# Fitting a helical minibinder to dihydrofolate synthase

How can a small protein cover a surface where charges and nonpolar groups lie side by side? This site on a Bacteroidota dihydrofolate synthase mixes arginines and carboxylates with a phenylalanine, a proline and aliphatic side chains. A binder has to cover the nonpolar parts without stranding a charge away from both water and a partner.

Target sequence: MLGRWQILNDNPKVVCDTGHNREGLSYVMSQLAMEKFDALHIVFGVVNDKDLSSIINLLPKNATYYFCKPDIPRGKDATVLQDELKDHNLLGVAYNSVSEAYKSALNNASKDDFIFVGGSTFVVAEII

Starting binder: SEEEKEKQEKEDEKELKELLEKIEKGIELLDKELQEDIPLSAKDVAQFRKEGKKDDARRALKGFVKFARVLLMIIEDNQEALKKLQ

This is the structural model for those sequences.
């Protein structure tokens, strides 16, 4: 399914999805809960107009986050995103680009890990 | 057997429901992008052009083109689902 639960790799399993509002992200997280993996890596970036309060409780806390800014004017600063989600125990590192965050997740993941890429259609667009 | 026919009919109905839900979710996603990200992206480009920031406008357009390809993929996915309904 292109851009909606799209499998980009199998070892580690890499999935991207454009679900970024409450309803879409809730669906994605329910699918992710059915997956088996050793560790979860989340490459995550949003646009500035996103109301994070509406989705923040849907994001898994038992994951390593790779925060990034999509390369558009409305891309949310990765360090600002990191700081905001840190207050909700969503912990990770900020990267200068979607590509750098994704490469870091790939380098850190073992073959039995799961990598999810999302938060914005613009983020997904930079890696497919 | 009659039981096998009923089981197959229930499986067919479930598949139809899943295909219709997939198409509906794709339409809802496209509708939200048309209402939000597309007009906001256009506003960004227009503002940079008004300010004479040609490089920033070009960069914003490049990001929009990548984004638009994802929307086309969603449309193609809906077309594939529609073919299975036929």
């Amino acid at each position: 399914m292109l851009g909606r639960w799209q499998i980009l790799n199998d070892n580690p399993k890499v999935v991207c999805d454009t679900g970024h509002n409450r309803e879409g992200l809730s669906y994605v997280m329910s699918q992710l809960a059915m997956e088996k993996f050793d560790a979860l890596h989340i490459v995550f970036g949003v646009v500035n107009d996103k109301d994070l309060s509406s989705i923040i409780n849907l994001l898994p806390k038992n994951a390593t986050y790779y925060f990034c800014k999509p390369d558009i004017p409305r891309g949310k600063d990765a360090t600002v995103l990191q700081d905001e989600l840190k207050d909700h125990n969503l912990l990770g590192v900020a990267y200068n680009s979607v590509s750098e965050a994704y490469k870091s997740a790939l380098n850190n993941a073992s073959k039995d890990d799961f990598i999810f890429v999302g938060g914005s259609t613009f983020v997904v667009a930079e890696i497919i | 057997s009659e039981e096998e026919k009923e089981k197959q009919e229930k499986e067919d109905e479930k598949e139809l429901k899943e295909l219709l839900e997939k198409i509906e979710k794709g339409i809802e996603l496209l509708d939200k992008e048309l209402q939000e990200d597309i007009p906001l992206s256009a506003k960004d480009v227009a503002q940079f052009r008004k300010e004479g920031k040609k490089d920033d406008a070009r960069r914003a357009l490049k990001g929009f083109v990548k984004f638009a390809r994802v929307l086309l993929m969603i449309i193609e996915d809906n077309q594939e689902a529609l073919k299975k309904l036929q």

Every structure and binding effect described here is predicted by computation, and none is measured. The binder has three helices, with helices 2 and 3 supplying most of the contacts. Each round is compared with the working design, the best so far, which changes only when a variant outranks it. All substitutions are in the binder.

## The contact faces of helices 2 and 3

What does G63->M + K66->A + M73->E do? The predicted effect is strongly negative, with no reliable pose for the complex. Binder G63 and K66 only graze the target, whereas M73 rests against target L2 and I128. A carboxylate would suit those nonpolar neighbors poorly, though the three substitutions cannot be judged separately.

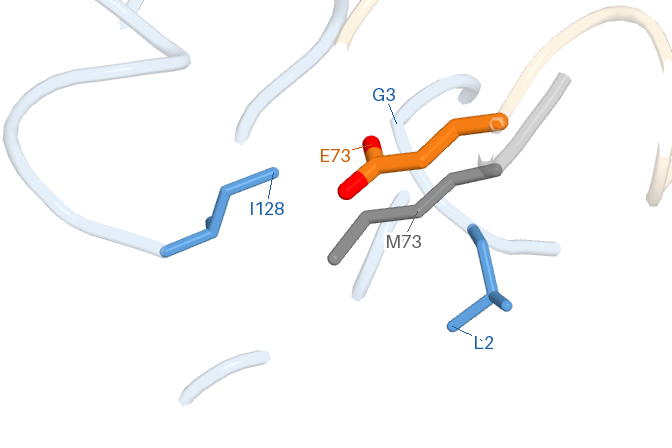
M73->E overlaid on the earlier pose near target L2, G3 and I128, with the old side chain gray, the new one orange and target residues blue. Here and below, any dashes link polar atoms that lie close in one sampled model; some don't hold up in repeat predictions, and the text doesn't count them.

How does S41->D fare? Predicted binding is reduced, and the pose becomes uncertain. Binder S41, in helix 2, lightly touches target R74 and F122. An acid beside arginine looks attractive, but binder D37 and D44 already pair with R74, so another may crowd negative charge next to an aromatic ring.

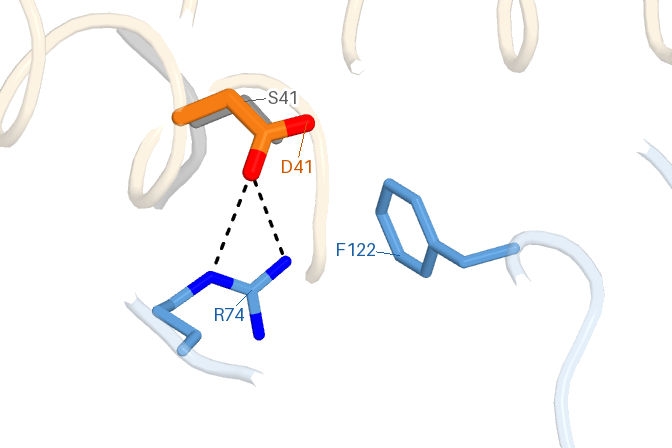
S41->D beside target R74 and F122.

What about S41->T + G63->Q + K66->A? This variant is predicted to bind far better and becomes the working design. Where glycine offers almost no surface, binder Q63 reaches target D71 and I72 and hydrogen-bonds to E126. Binder T41 and A66 only brush target R74 and A125, respectively. The pose shifts, bringing binder L71 against target T121 and separating binder K22 from target M1 and R4. A neutral hydrogen-bond donor between two acids is a plausible source of the gain, but its share is not isolated.

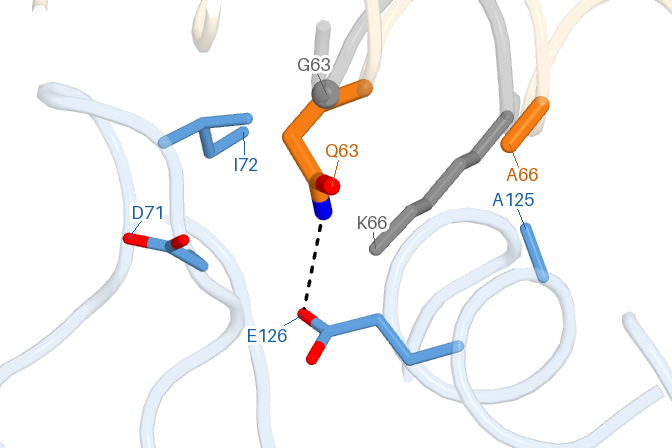
G63->Q and K66->A with target D71, I72, A125 and E126.

What follows from E33->Q + R59->P + Q63->D? The design ranks far lower and has no dependable pose. Binder E33 hydrogen-bonds to target T121, which glutamine could also do. Proline, however, removes binder R59's salt bridge to target D71 and may distort helix 3, while D63 would put an acid near target D71 and E126.

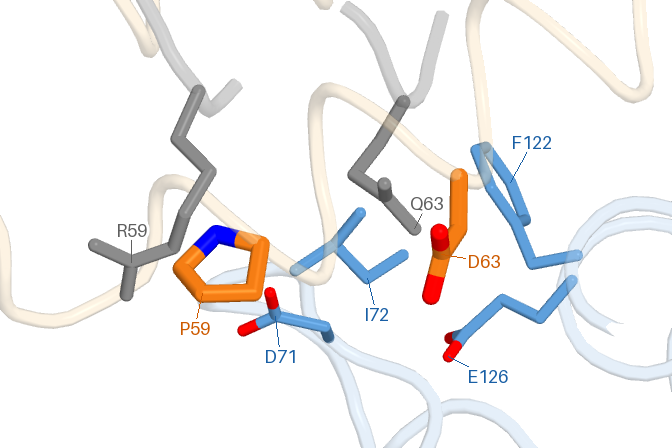
Q63->D and R59->P overlaid on the earlier pose with target D71, I72, F122 and E126.

How does the complex respond to R59->Q + A66->I + L71->F? The combination is predicted to destabilize it greatly, leaving the binder's placement unresolved. Glutamine suits a helix but cannot form a salt bridge with target D71. The bulkier I66 and F71 might also crowd target A125 and T121, so lost charge is only one candidate explanation.

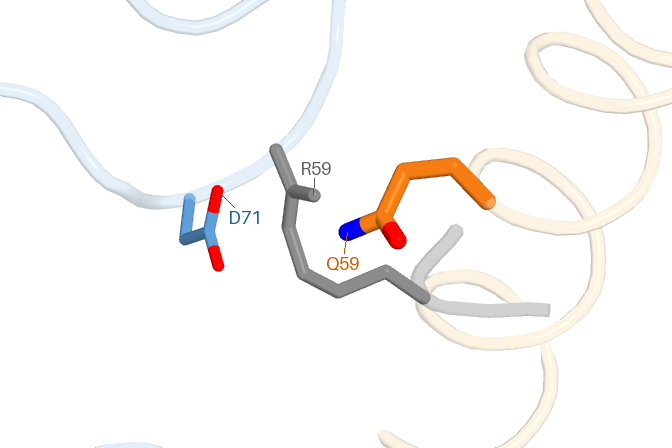
R59->Q beside target D71.

What is the effect of D37->V + L71->H + I74->W? Predicted binding is sharply reduced, and no trustworthy pose emerges. Binder D37 pairs with target R74 and lies against F122, and valine gives up that charge pair. Histidine makes the contact with target T121 more polar, and tryptophan may not fit where binder I74 meets target R4 and T18.

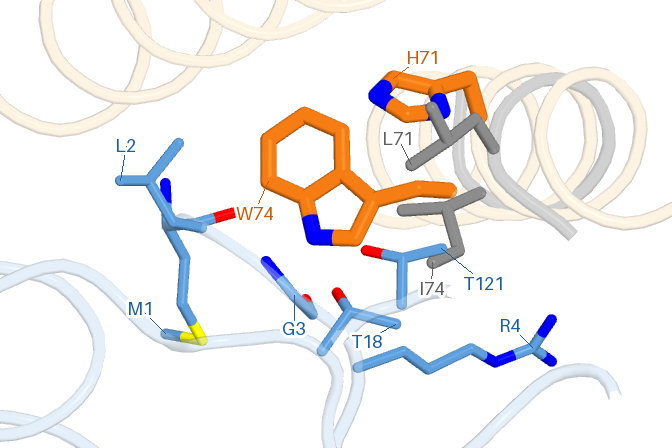
I74->W and L71->H overlaid on the earlier pose with target M1, L2, G3, R4, T18 and T121.

## Helix 1

What happens with I23->W? The predicted effect is positive, and W23 enters the working design. Neither side chain at this position keeps contact with the target. Elsewhere, binder D31 gains a hydrogen bond to target H20, and binder E33 leaves target T121 to lie against H20 and pair with K50. The binder's D44 salt bridge to target R74 and its L71 contact with T121 are lost. Any influence of the tryptophan appears indirect.

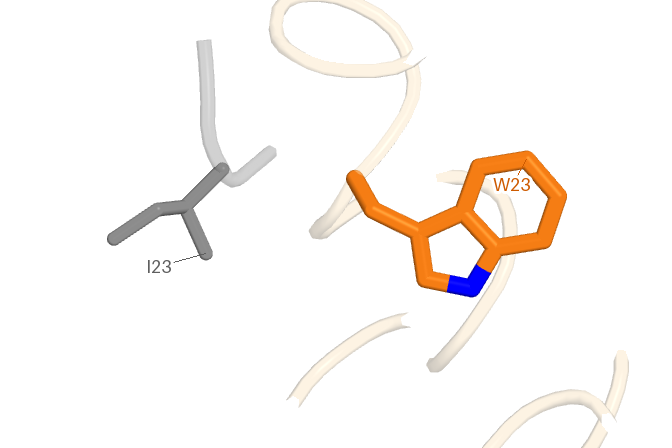
I23->W with the old binder overlaid on the new pose and no target residue near enough to draw.

And E11->K? Predicted binding is essentially unchanged, so the working design keeps E11. Neither residue steadily touches the target, which probably explains why a charge reversal matters so little.

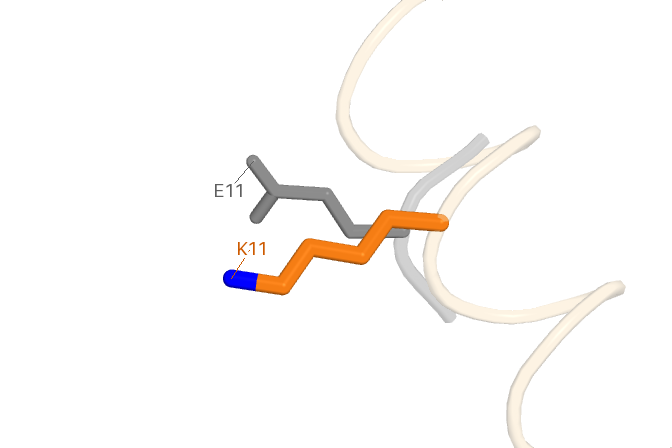
E11->K, with no target residue near enough to draw.

## Helix 2 and the target's basic residues

Where does E33->K + R59->Q rank? It ranks much lower, without a credible pose. Binder E33 pairs with target K50 and binder R59 with target D71. The substitutions remove both salt bridges and would set lysine against lysine, and either change could contribute.

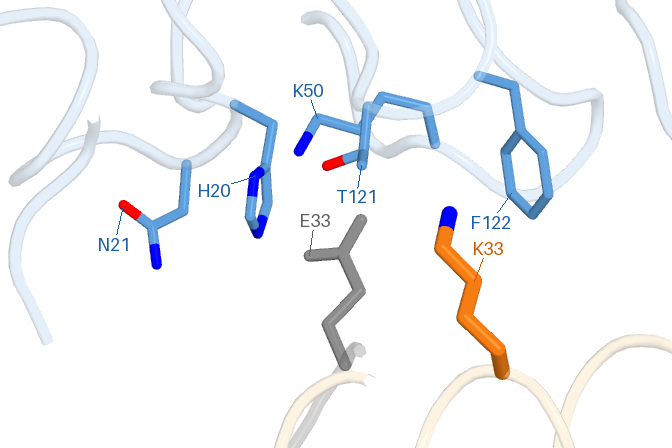
E33->K overlaid on the earlier pose with target H20, N21, K50, T121 and F122.

What does D37->F do alone? The variant is predicted to bind worse. Binder F37 still meets target F122, but its salt bridge to R74 is gone. The pose shifts, undoing the contacts with target H20 and K50 and restoring those lost on adding W23. An aromatic contact apparently does not compensate for the lost charge pair.

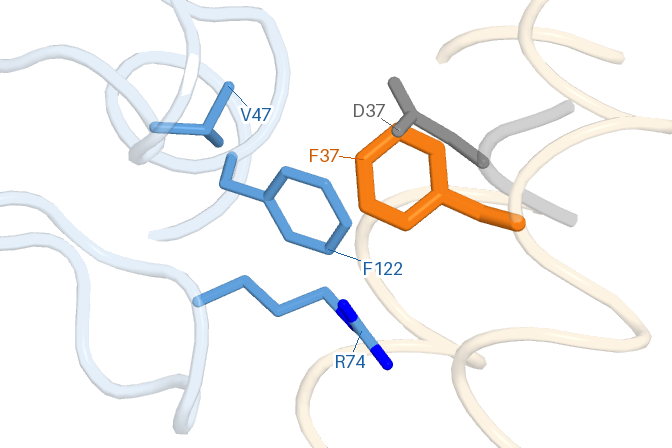
D37->F with target V47, R74 and F122.

How does E33->G + L40->V + V70->A turn out? The predicted effect is heavily negative, and the pose is undetermined. All three side chains shrink. Glycine gives up target H20 and K50, valine has less reach toward target R74, and alanine would fill less of the space among target T121, A125 and I128.

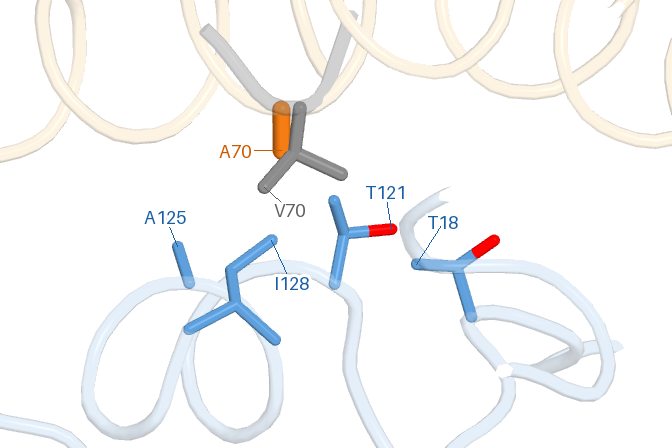
V70->A with target T18, T121, A125 and I128.

What comes of T41->Q + I74->N? The pair is predicted to destabilize the complex severely, and no firm pose is found. In the working design, binder T41 now hydrogen-bonds to target R74, and binder I74 lies against target M1 and T18. Glutamine may be too long to keep that bond, while asparagine sacrifices nonpolar surface.

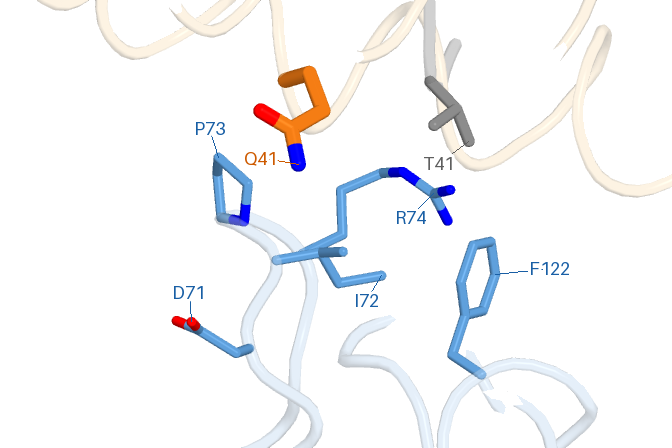
T41->Q overlaid on the earlier pose with target D71, I72, P73, R74 and F122.

## Around target T121 and A125, and farther out

What does L34->N + N78->K + A81->I bring? Predicted binding is improved, and all three are carried forward. In helix 2, binder L34's packing against target M1, H20 and T121 gives way to a hydrogen bond from N34 to T121. In helix 3, K78 loses asparagine's contact with target M1 and its bond to the L2 backbone, while I81 newly reaches M1. Binder D44 also regains its salt bridge to target R74. The gain belongs to the set as a whole.

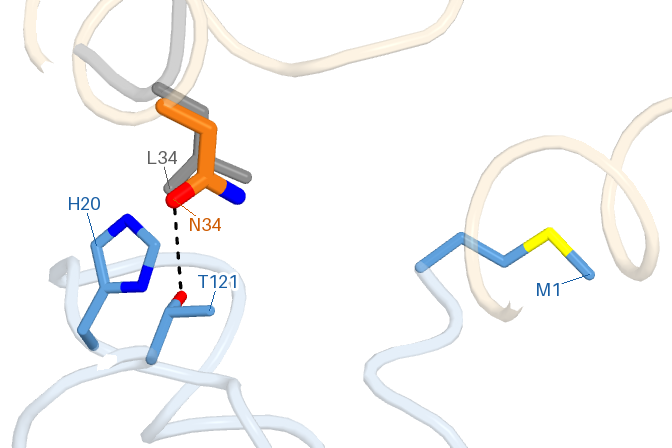
L34->N with target M1, H20 and T121.

How about E33->R + L40->F + A66->Y? This variant ranks far lower and cannot be placed with confidence. Arginine would face the like charge of target K50. Rings replace binder L40, against target R74, and binder A66, now snug against target A125, so crowding is also plausible.

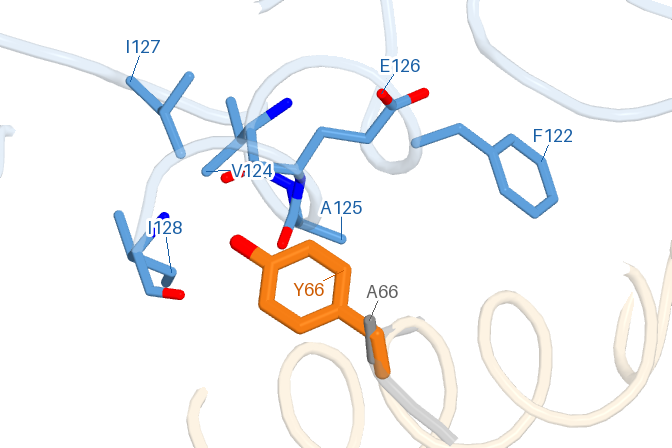
A66->Y overlaid on the earlier pose with target F122, V124, A125, E126, I127 and I128.

What results from D37->W + A66->K + F67->V? It is predicted to bind much worse, although a pose is retained. Binder W37 touches target V47 and F122 but cannot form the salt bridge to R74, and binder T41 loses its hydrogen bond to that arginine. Binder K66 still meets target A125, while V67 keeps F122 but loses T121. As with D37->F, a ring appears a poor exchange for the charge, though here the other substitutions may share the cost.

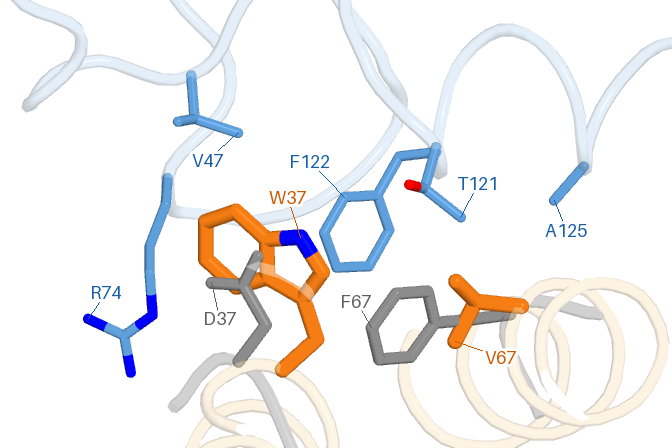
D37->W and F67->V with target V47, R74, T121, F122 and A125.

What is the outcome of W23->I + D56->E? The predicted effect is positive, and the working design takes both. Neither position, in helices 1 and 3 respectively, steadily touches the target before or after. Binder D31 adds a hydrogen bond to target N21, but the contacts do not explain how the substitutions help. Since isoleucine returns, tryptophan is evidently not required at position 23.

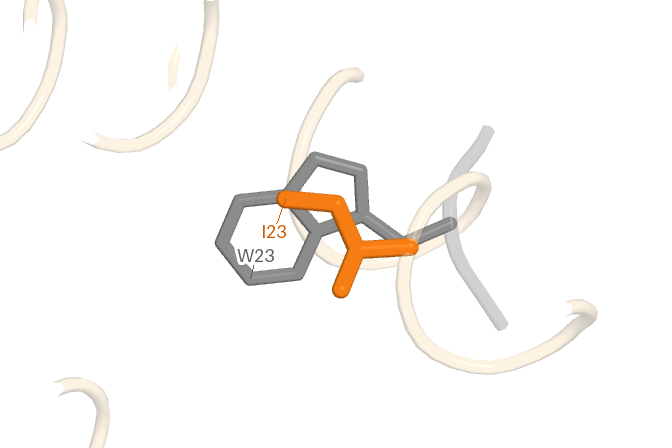
W23->I, with no target residue near enough to draw.

## What the target wants

That last variant is the best overall, with a confidently modelled interface and far better predicted binding than the start. It carries L34->N + S41->T + D56->E + G63->Q + K66->A + N78->K + A81->I.

Final binder: SEEEKEKQEKEDEKELKELLEKIEKGIELLDKENQEDIPLTAKDVAQFRKEGKKDEARRALKQFVAFARVLLMIIEDKQEILKKLQ

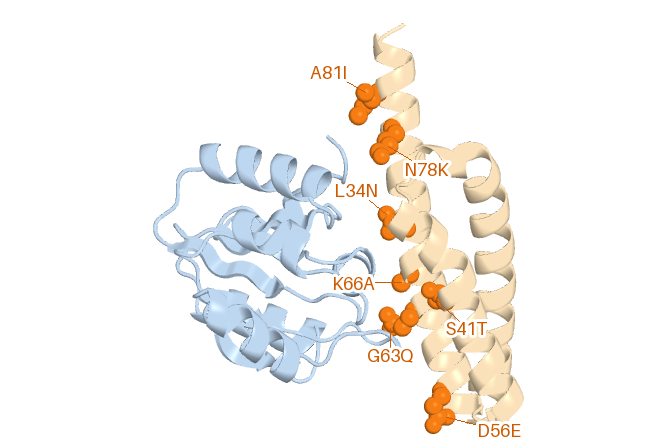
The final complex, with the target pale blue, the binder pale orange and side chains that differ from the start as orange spheres.

The predictions favor matched charges: binder D37 and D44 for target R74, E33 for target K50, D77 for target R4, and R59 for target D71. Binder D31 adds hydrogen bonds to target H20 and N21. Neutral polar side chains suit binder positions 34, 41 and 63, with asparagine at target T121, threonine at R74, and glutamine beside D71, I72 and E126.

Nonpolar side chains complete the modelled fit. Binder F67 covers target T121 and F122, V70 sits among T121, A125 and I128, and the small A66 meets A125. Binder L40 and F48 rest on target R74 and P73, while M73 and I74 cover target R4, I128 and T18.

Single substitutions argue against an acid at binder position 41 and against phenylalanine in place of D37. With less certainty, because they come from combined substitutions, the predictions also disfavor a positive charge at 33, losing the arginine at 59, acids at 63 or 73, bulky branched or aromatic residues at 66, and shrinking the side chains at 67 and 70.